# Mutating a minibinder against a Saprospira YbjN domain-containing protein

The target was a YbjN domain-containing protein from Saprospira, possibly a single domain of it.

Target sequence: MFKMVQKYLERIAVPYQIRENKQVFDFEVDAPEGHWACMLLLCGRSGIAFYSVLPFKVPEENRSELALYLMQINNERIFGNFELDQQTGEVRFKTYIDTEAQQLSERMLDRCLLINVSCMQKFLPRIKSKVKQYSAQAA

Starting binder sequence: MTFEEFLDRFFELLERRIAERGISPSEQDALSKEIAREFSIDDFETDRDKLLFLLFGPNIPRYYEEWRRRKQ

Modelled complex:
């Protein structure tokens, strides 16, 4: 799995770094909407998780309202979901591949990454706007 | 369009606008993003080409060097 993912990232010309545990590939997206970190995680023998990380932490006072907004987004989607770490304010969008029932393919990786990156691109400005709105209301 | 066709159009526009406006190296990142906004993910047909378009930003210097060599 590791070698296939490494060859895949090289084939799509993504600059990446590998963490010492060889379980995580780090790279970044630089788009007009923003710049954010991405991670591809090898989870056990058959799991691959991909994360896009919101490039700012949500202030503590805004986390509850934002969590409800993120749940509304998640409820409208079949694939992928936002997560909020209540302790740090970090927001992530997750997509996942399970290869237990079928062999991993580059088409599966393309689809997983495309959905993930495009969703973060779409919602990043909306999340930023919501956080600004919630901060103004609290003041 | 394909990702290769996008790169050809992107760098042609980039070089033209640099020449027209006299853009300094420090302004090229902002210009690159301005040009990228003129394209849509829907301009691409395949998931691979859409993905390559979304991820191309960090690779612009590498793609530019490759593009310039092909033109010569």
């Amino acid at each position: 799995m590791f070698k296939m993912v490494q060859k895949y990232l090289e084939r799509i010309a993504v600059p990446y770094q590998i963490r010492e545990n060889k379980q995580v590939f780090d790279f970044e997206v630089d788009a007009p909407e923003g710049h954010w970190a991405c991670m591809l995680l090898l989870c056990g023998r058959s799991g691959i998780a991909f994360y896009s990380v919101l490039p700012f932490k949500v202030p503590e006072e805004n986390r509850s309202e934002l969590a409800l907004y993120l749940m509304q987004i998640n409820n409208e989607r079949i694939f992928g979901n936002f997560e909020l770490d209540q302790q740090t304010g970090e927001v992530r969008f997750k997509t996942y591949i399970d290869t237990e029932a079928q062999q991993l393919s580059e088409r599966m990786l393309d689809r997983c990454l495309l959905i993930n990156v495009s969703c973060m691109q779409k919602f990043l400005p909306r999340i930023k706007s919501k956080v600004k709105q919630y901060s103004a209301q609290a003041a | 369009m394909t990702f290769e066709e996008f790169l050809d159009r992107f760098f042609e526009l980039l070089e033209r606008r640099i020449a027209e406006r006299g853009i300094s190296p420090s302004e090229q990142d902002a210009l690159s993003k301005e040009i990228a906004r003129e394209f849509s993910i829907d301009d691409f047909e395949t998931d691979r080409d859409k993905l390559l378009f979304l991820l191309f930003g960090p690779n612009i210097p590498r793609y530019y060097e490759e593009w310039r060599r092909r033109k010569q």

Every structure and binding outcome described here was predicted by computation rather than measured.

## 1. N59T

Compared with the starting design, the first parent, N59T was predicted to roughly preserve affinity. The binder's Asn59, in helix 3, had hydrogen-bonded to the backbone of target Ala13. The shorter threonine lost that bond and only grazed the Ala13–Pro15 loop. Meanwhile, binder Leu55 gained contact with target Val14, and binder Pro58 with target Pro15, perhaps compensating. The parent was retained.

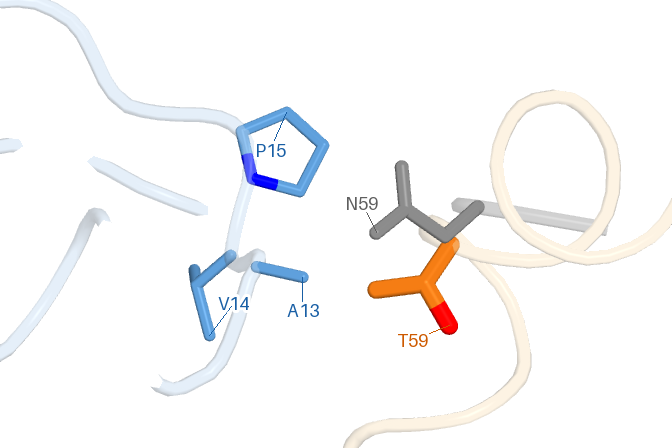
N59T beside target Ala13, Val14 and Pro15, with the old side chain in gray, the new one in orange and target residues in blue. The close-ups each come from a single predicted structure, whose polar contacts are dashed; only those that persist from model to model count as bonds in the text.

## 2. K50V + L51M

K50V + L51M was expected to weaken the complex greatly. In the parent's helix 3, Lys50 had lain against target Leu114, and Leu51 against target Leu113 and Leu114. The variant could not be placed reliably on the target. Valine is shorter than lysine and less suited to a helix, while methionine is more flexible than leucine, so either could have disturbed this hydrophobic contact. Neither was kept.

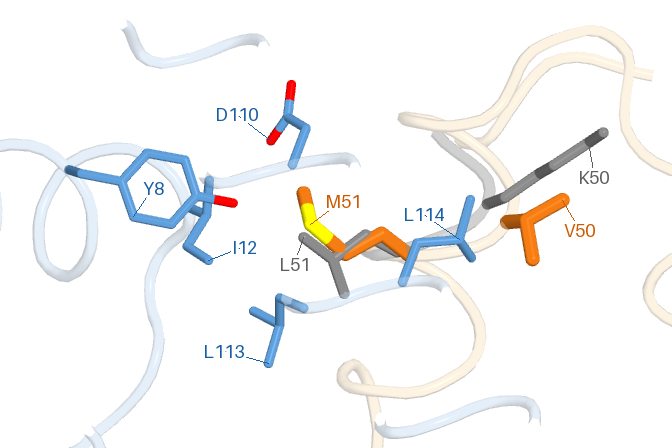
K50V + L51M with target Tyr8, Ile12, Asp110, Leu113 and Leu114.

## 3. S24E

The S24E mutation was about neutral for predicted binding. Position 24 lay in a binder loop, where neither serine nor glutamate made a lasting contact with the target. The added negative charge apparently had nothing to act on, and the parent stayed unchanged.

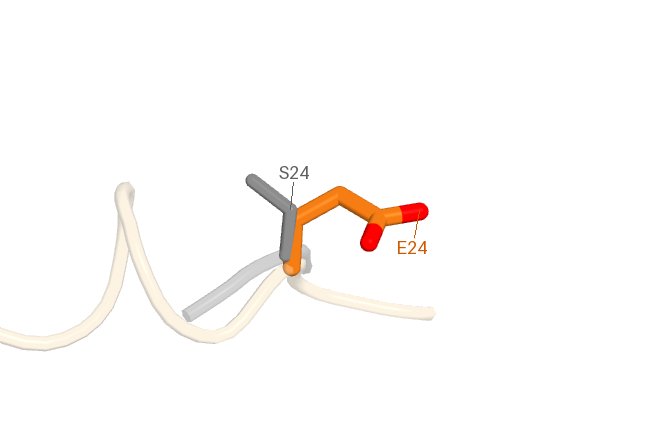
S24E, with no target residue near enough to be shown.

## 4. K33Q + L51Y

Modelled binding after K33Q + L51Y was far weaker. The binder's Lys33, in helix 2, had formed a salt bridge with target Asp30 and rested on target Pro32, and neutral glutamine cannot supply that charge. Tyrosine put a bulky ring and a hydroxyl where Leu51 had met target Leu113 and Leu114. No dependable binding arrangement emerged, and the effects of the two mutations could not be separated. Both were discarded.

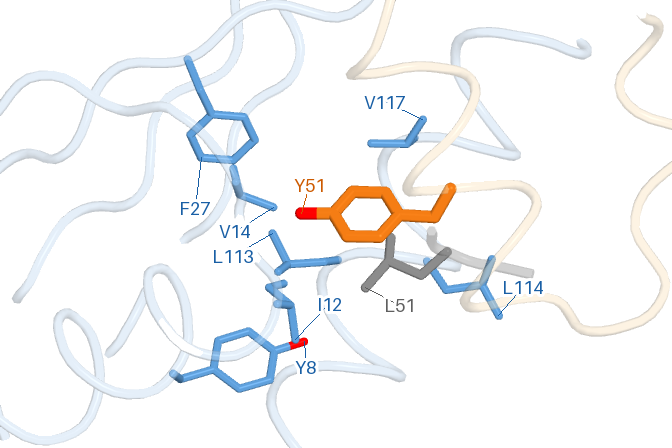
L51Y among target Tyr8, Ile12, Val14, Phe27, Leu113, Leu114 and Val117.

## 5. L54N + L55I

Relative to the parent, L54N + L55I was predicted to reduce affinity sharply. Both leucines of binder helix 3 had touched target Val117, and Leu54 had also reached target Ser118. The variant's position on the target was uncertain. Asparagine made one contact residue polar, and isoleucine moved the other's branch closer to the backbone; either might have spoiled the fit. The parent was retained.

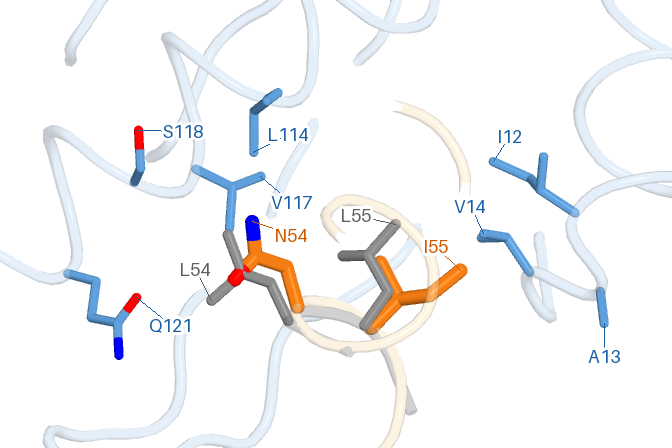
L54N + L55I, superimposed on the parent's pose, with target Ile12, Ala13, Val14, Leu114, Val117, Ser118 and Gln121.

## 6. L54E

L54E was expected to destabilize the complex severely. Once again the model found no reliable way to seat the binder, this time after a single mutation. Binder Leu54 had covered target Val117 and Ser118, and burying a carboxylate there would probably cost hydration with no opposite charge to repay it. By analogy, Asn54 may have been enough to undermine the preceding variant. Leucine stayed.

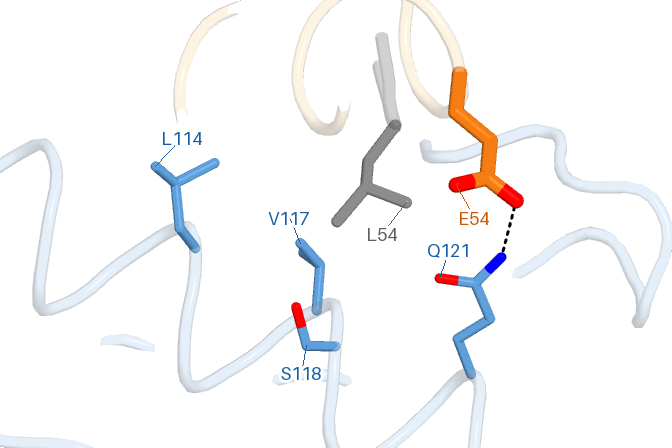
L54E facing target Leu114, Val117, Ser118 and Gln121.

## 7. A36Q

The A36Q mutation helped predicted binding. Ala36, in binder helix 2, had scarcely reached target Pro32, whereas the longer glutamine packed against it. Glutamine suits the edge of an interface, because its methylene groups can cover a proline ring while its amide remains hydrated, and this plausibly explained the gain. The variant became the new parent.

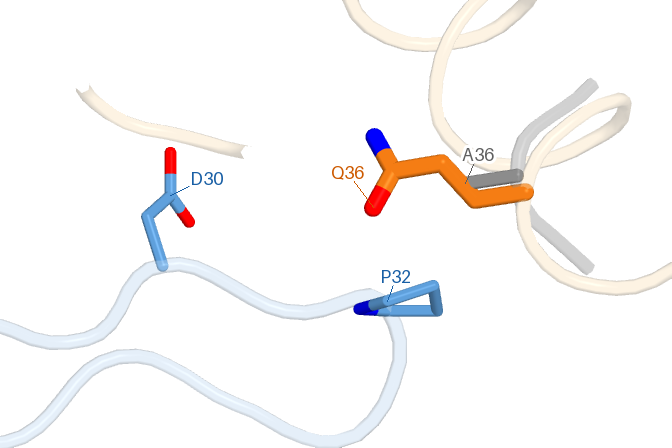
A36Q near target Asp30 and Pro32.

## 8. P61A

Computed binding after P61A was about the same as for the A36Q parent. Alanine generally suits a helix better than proline, but neither residue at this position in binder helix 3 engaged the target consistently. Any local benefit did not register, and Pro61 was retained.

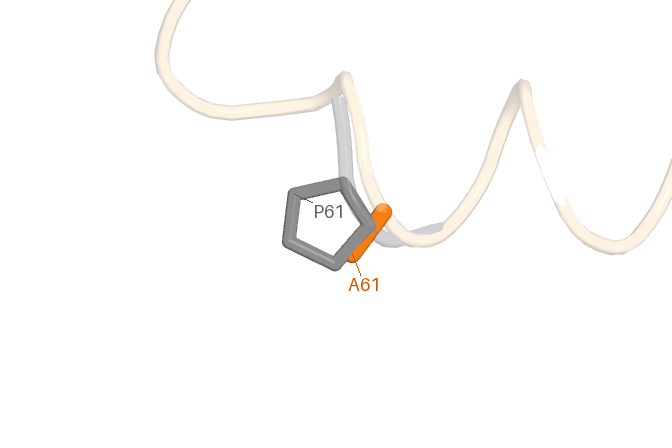
P61A, which had no target residue close enough to draw.

## 9. I41M

I41M was predicted to leave affinity close to the parent's. From a binder loop, Ile41 had brushed target Leu114 and Ser118. Methionine made fuller contact with Ser118, but covering a small polar residue probably offered little hydrophobic reward. The mutation was not carried forward.

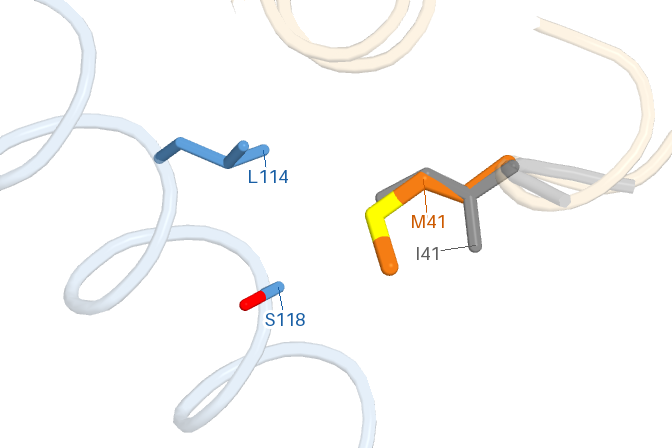
I41M next to target Leu114 and Ser118.

## 10. L54F

L54F was expected to weaken the complex. The phenylalanine kept the leucine's contacts with target Val117 and Ser118 and added target Val29, Trp36 and Gln121. In binder helix 2, however, Lys33 lost its salt bridge to target Asp30, and both Lys33 and Gln36 lost contact with target Pro32. The larger ring may have altered how the binder sat, so that local gains came at a cost elsewhere. The parent was retained.

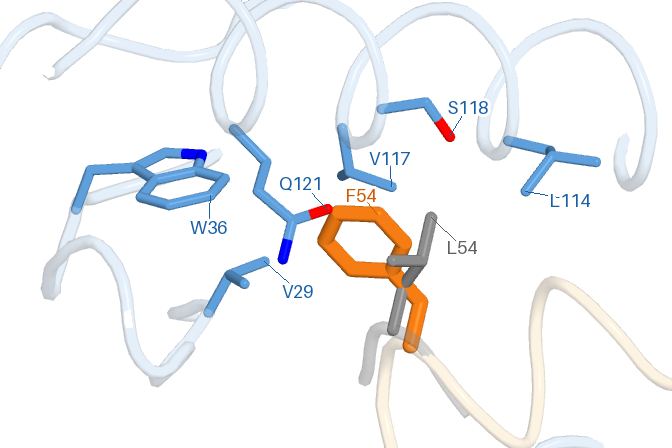
L54F with target Val29, Trp36, Leu114, Val117, Ser118 and Gln121.

## 11. P58M

The P58M mutation improved modelled binding. Pro58, in binder helix 3, had packed only against target Asp30, while methionine extended along the target strand over Glu28, Val29 and Asp30. Its flexible chain could plausibly follow that surface, including the nonpolar parts of the acidic residues, and removing proline may also have eased the helix. This variant, carrying A36Q + P58M, became the parent.

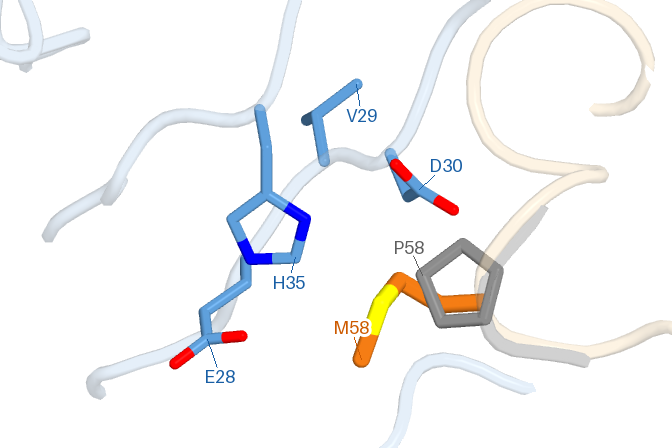
P58M alongside target Glu28, Val29, Asp30 and His35.

## 12. L51M

Predicted binding after L51M was weaker. In this parent, binder Leu51 had packed against target Leu113; methionine touched target Ile12, Asp110 and Leu114 as well. The wider reach did not explain the decline, though leucine's branched shape may have fitted better or cost less to immobilize. The result suggested that L51M had contributed to the outcome of variant 2, without establishing its share. Leu51 stayed.

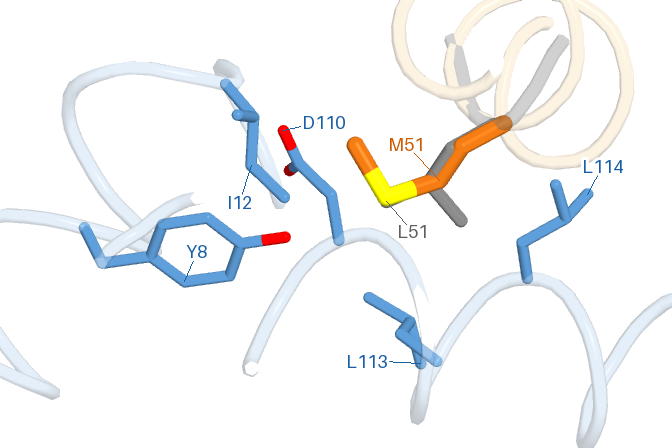
L51M among target Tyr8, Ile12, Asp110, Leu113 and Leu114.

## 13. N59W

Compared with the parent, N59W was predicted to lower affinity. Binder Asn59 had hydrogen-bonded to the backbone of target Ala13 and lain against Ala13 and Pro15. Tryptophan preserved these interactions and added target Val14, so no lost contact accounted for the result. The large indole may have been awkward to accommodate against this loop. It was not adopted.

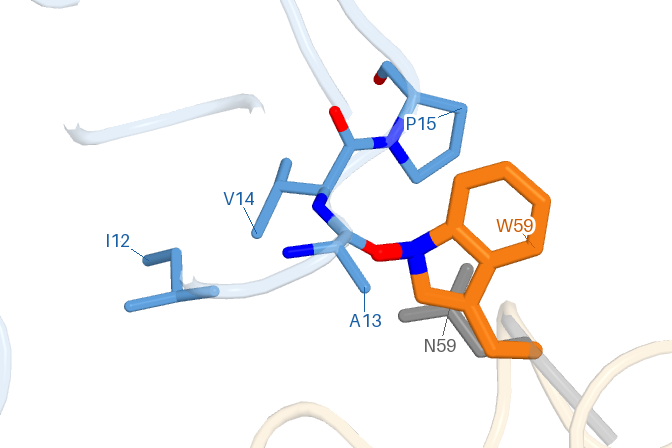
N59W beside target Ile12, Ala13, Val14 and Pro15.

## 14. N59H

N59H was expected to make the complex less stable. Histidine also kept the hydrogen bond to the backbone of target Ala13, but its packing shifted from Ala13 and Pro15 to Val14 and Pro15. Two aromatic residues had now retained the bond and fared worse, whereas threonine had lost it at no apparent cost. Compactness therefore seemed more important than hydrogen bonding at binder position 59. The parent was unchanged.

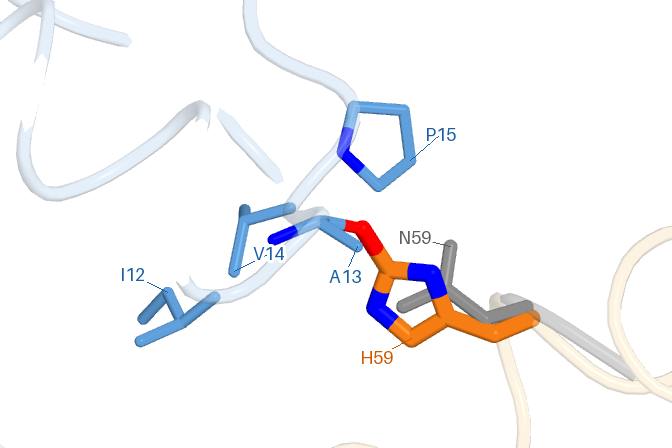
N59H against target Ile12, Ala13, Val14 and Pro15.

## 15. L55M + G57N

The L55M + G57N pair hurt predicted binding. In this parent's helix 3, Leu55 had lightly touched target Ile12, Val14, Phe27, Val29 and Val117, whereas methionine settled against Val29. Gly57 had only skimmed target Asp30, while asparagine packed against it and hydrogen-bonded to its backbone. These apparent gains left the decline unexplained. Leucine might have filled its hydrophobic surroundings better, or glycine might have allowed a closer approach. Neither mutation was kept.

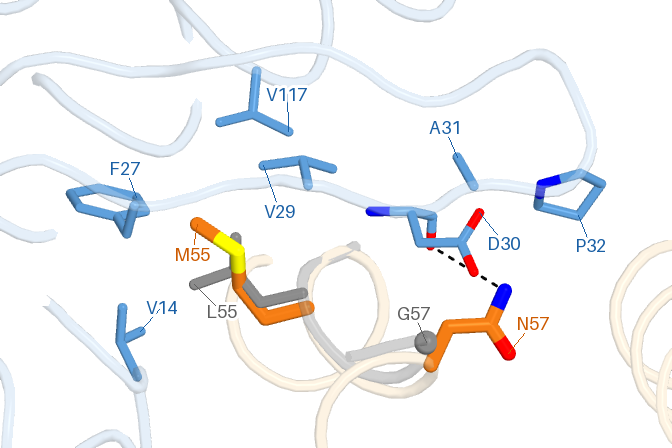
L55M + G57N with target Val14, Phe27, Val29, Asp30, Ala31, Pro32 and Val117.

## 16. R62K

Modelled binding after R62K was essentially unchanged. Arg62, in binder helix 3, had rested on target Ala13, and lysine kept the positive charge while making only slight contact. That packing was probably a minor part of the interface. Arg62 was retained.

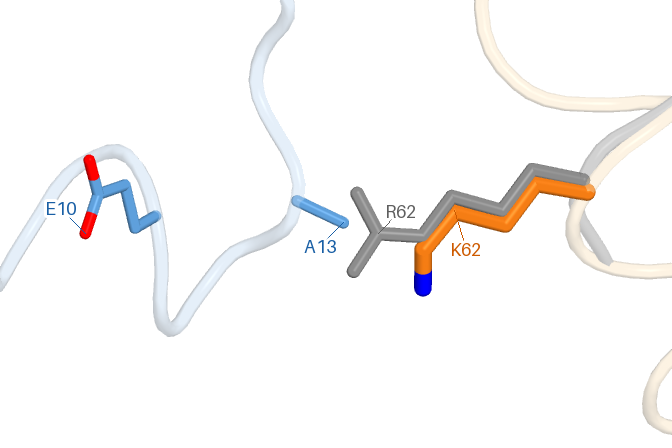
R62K near target Glu10 and Ala13.

## 17. Q36L + M58F

Against the parent, Q36L + M58F was predicted to reduce affinity greatly. Binder Leu36 still packed on target Pro32, as glutamine had, but binder Lys33 no longer did. Phe58 kept methionine's contact with target Asp30 but exchanged Glu28 and Val29 for Pro15 and His35. A rigid ring may have been unable to follow the strand, although the leucine could equally have disturbed helix 2. The pair was discarded with the cause unresolved.

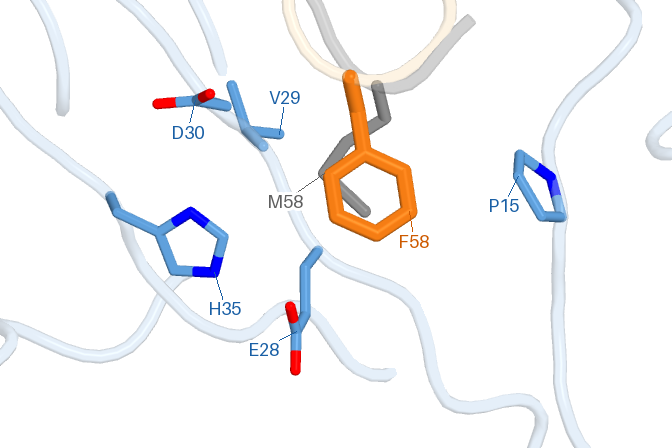
M58F with target Pro15, Glu28, Val29, Asp30 and His35.

## 18. L54F

L54F, now in the parent containing Met58, was expected to weaken the complex. Phenylalanine added target Leu114 and Gln121 to the existing Val117 and Ser118 contacts, and binder Leu55 gained target Val14. The helix 2 contacts survived this time, so their loss in variant 10 could not be the general explanation. Both results were consistent with a site better shaped for leucine, though the contacts did not show why. Leu54 stayed.

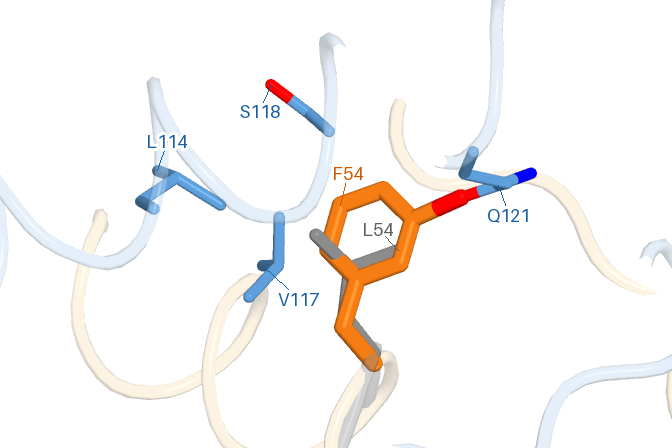
L54F facing target Leu114, Val117, Ser118 and Gln121.

## 19. L52R + N59T

The L52R + N59T pair helped predicted binding. In binder helix 3, Arg52 packed against target Ile12 as leucine had, presumably through its aliphatic stem. Thr59 touched target Ala13 but gave up asparagine's backbone hydrogen bond and its contact with Pro15. Binder Leu51 gained target Leu114, and binder Leu55 packed more fully on target Val117, although binder Arg48 came close to the like-charged target Arg11.

Better seating of the helix may have produced the gain. N59T alone had been about neutral, but in a different parent, and L52R was never tested alone, so neither could be credited separately. Both were carried forward.

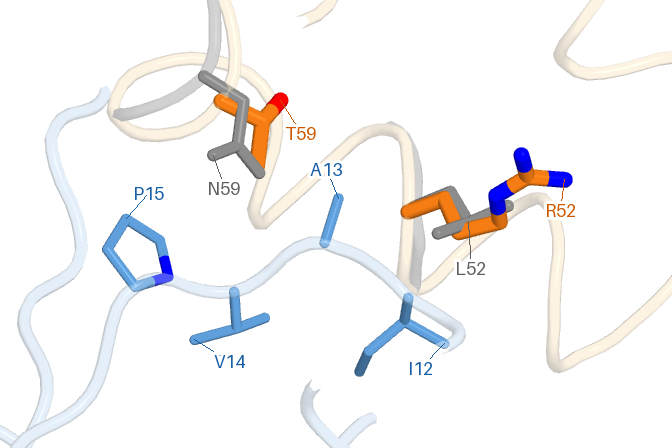
L52R + N59T with target Ile12, Ala13, Val14 and Pro15.

## The resulting design

The best design carried A36Q + L52R + P58M + N59T. It was predicted to bind far better than the starting design, and its interface was modelled with confidence.

Final binder sequence: MTFEEFLDRFFELLERRIAERGISPSEQDALSKEIQREFSIDDFETDRDKLRFLLFGMTIPRYYEEWRRRKQ

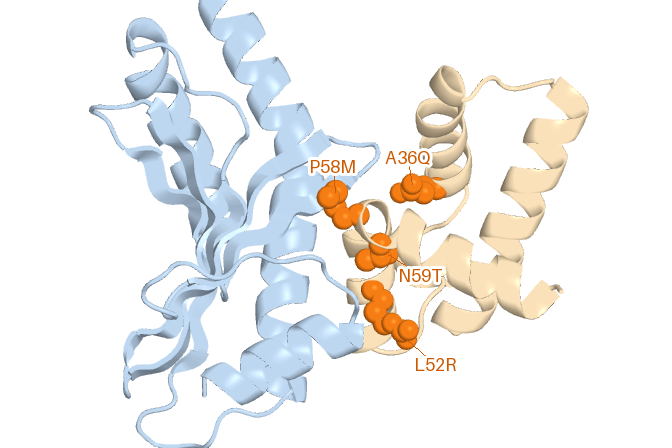
The complete final complex, with the target in pale blue, the binder in pale orange and side chains differing from the start as orange spheres.

## What the predictions favored for this target

The predictions favored a hydrophobic center on binder helix 3, with Leu51 against target Leu113 and Leu114, Leu54 against Val117 and Ser118, and Leu55 against Val117. Every variant that replaced one of these leucines fared worse, although Leu55 was changed only in pairs.

Around that center, the models favored long, flexible side chains: binder Gln36 on target Pro32, and binder Met58 along target Glu28–Asp30. Arginine was accommodated at binder position 52 against target Ile12, in combination with Thr59. Position 59 suited a compact asparagine or threonine beside target Ala13.

The best model also retained salt bridges from binder Lys33 to target Asp30, Asp47 to target Arg111, and Arg48 to target Glu106 and Asp110, though none was tested in isolation. Single mutations at binder positions 24, 41, 61 and 62 made little difference.

The predictions argued against glutamate or phenylalanine at binder position 54, methionine at 51 and aromatic rings at 59. Additional contacts were an unreliable guide, and the models appeared to favor side chains that extended the edge of the interface while leaving its leucine center intact.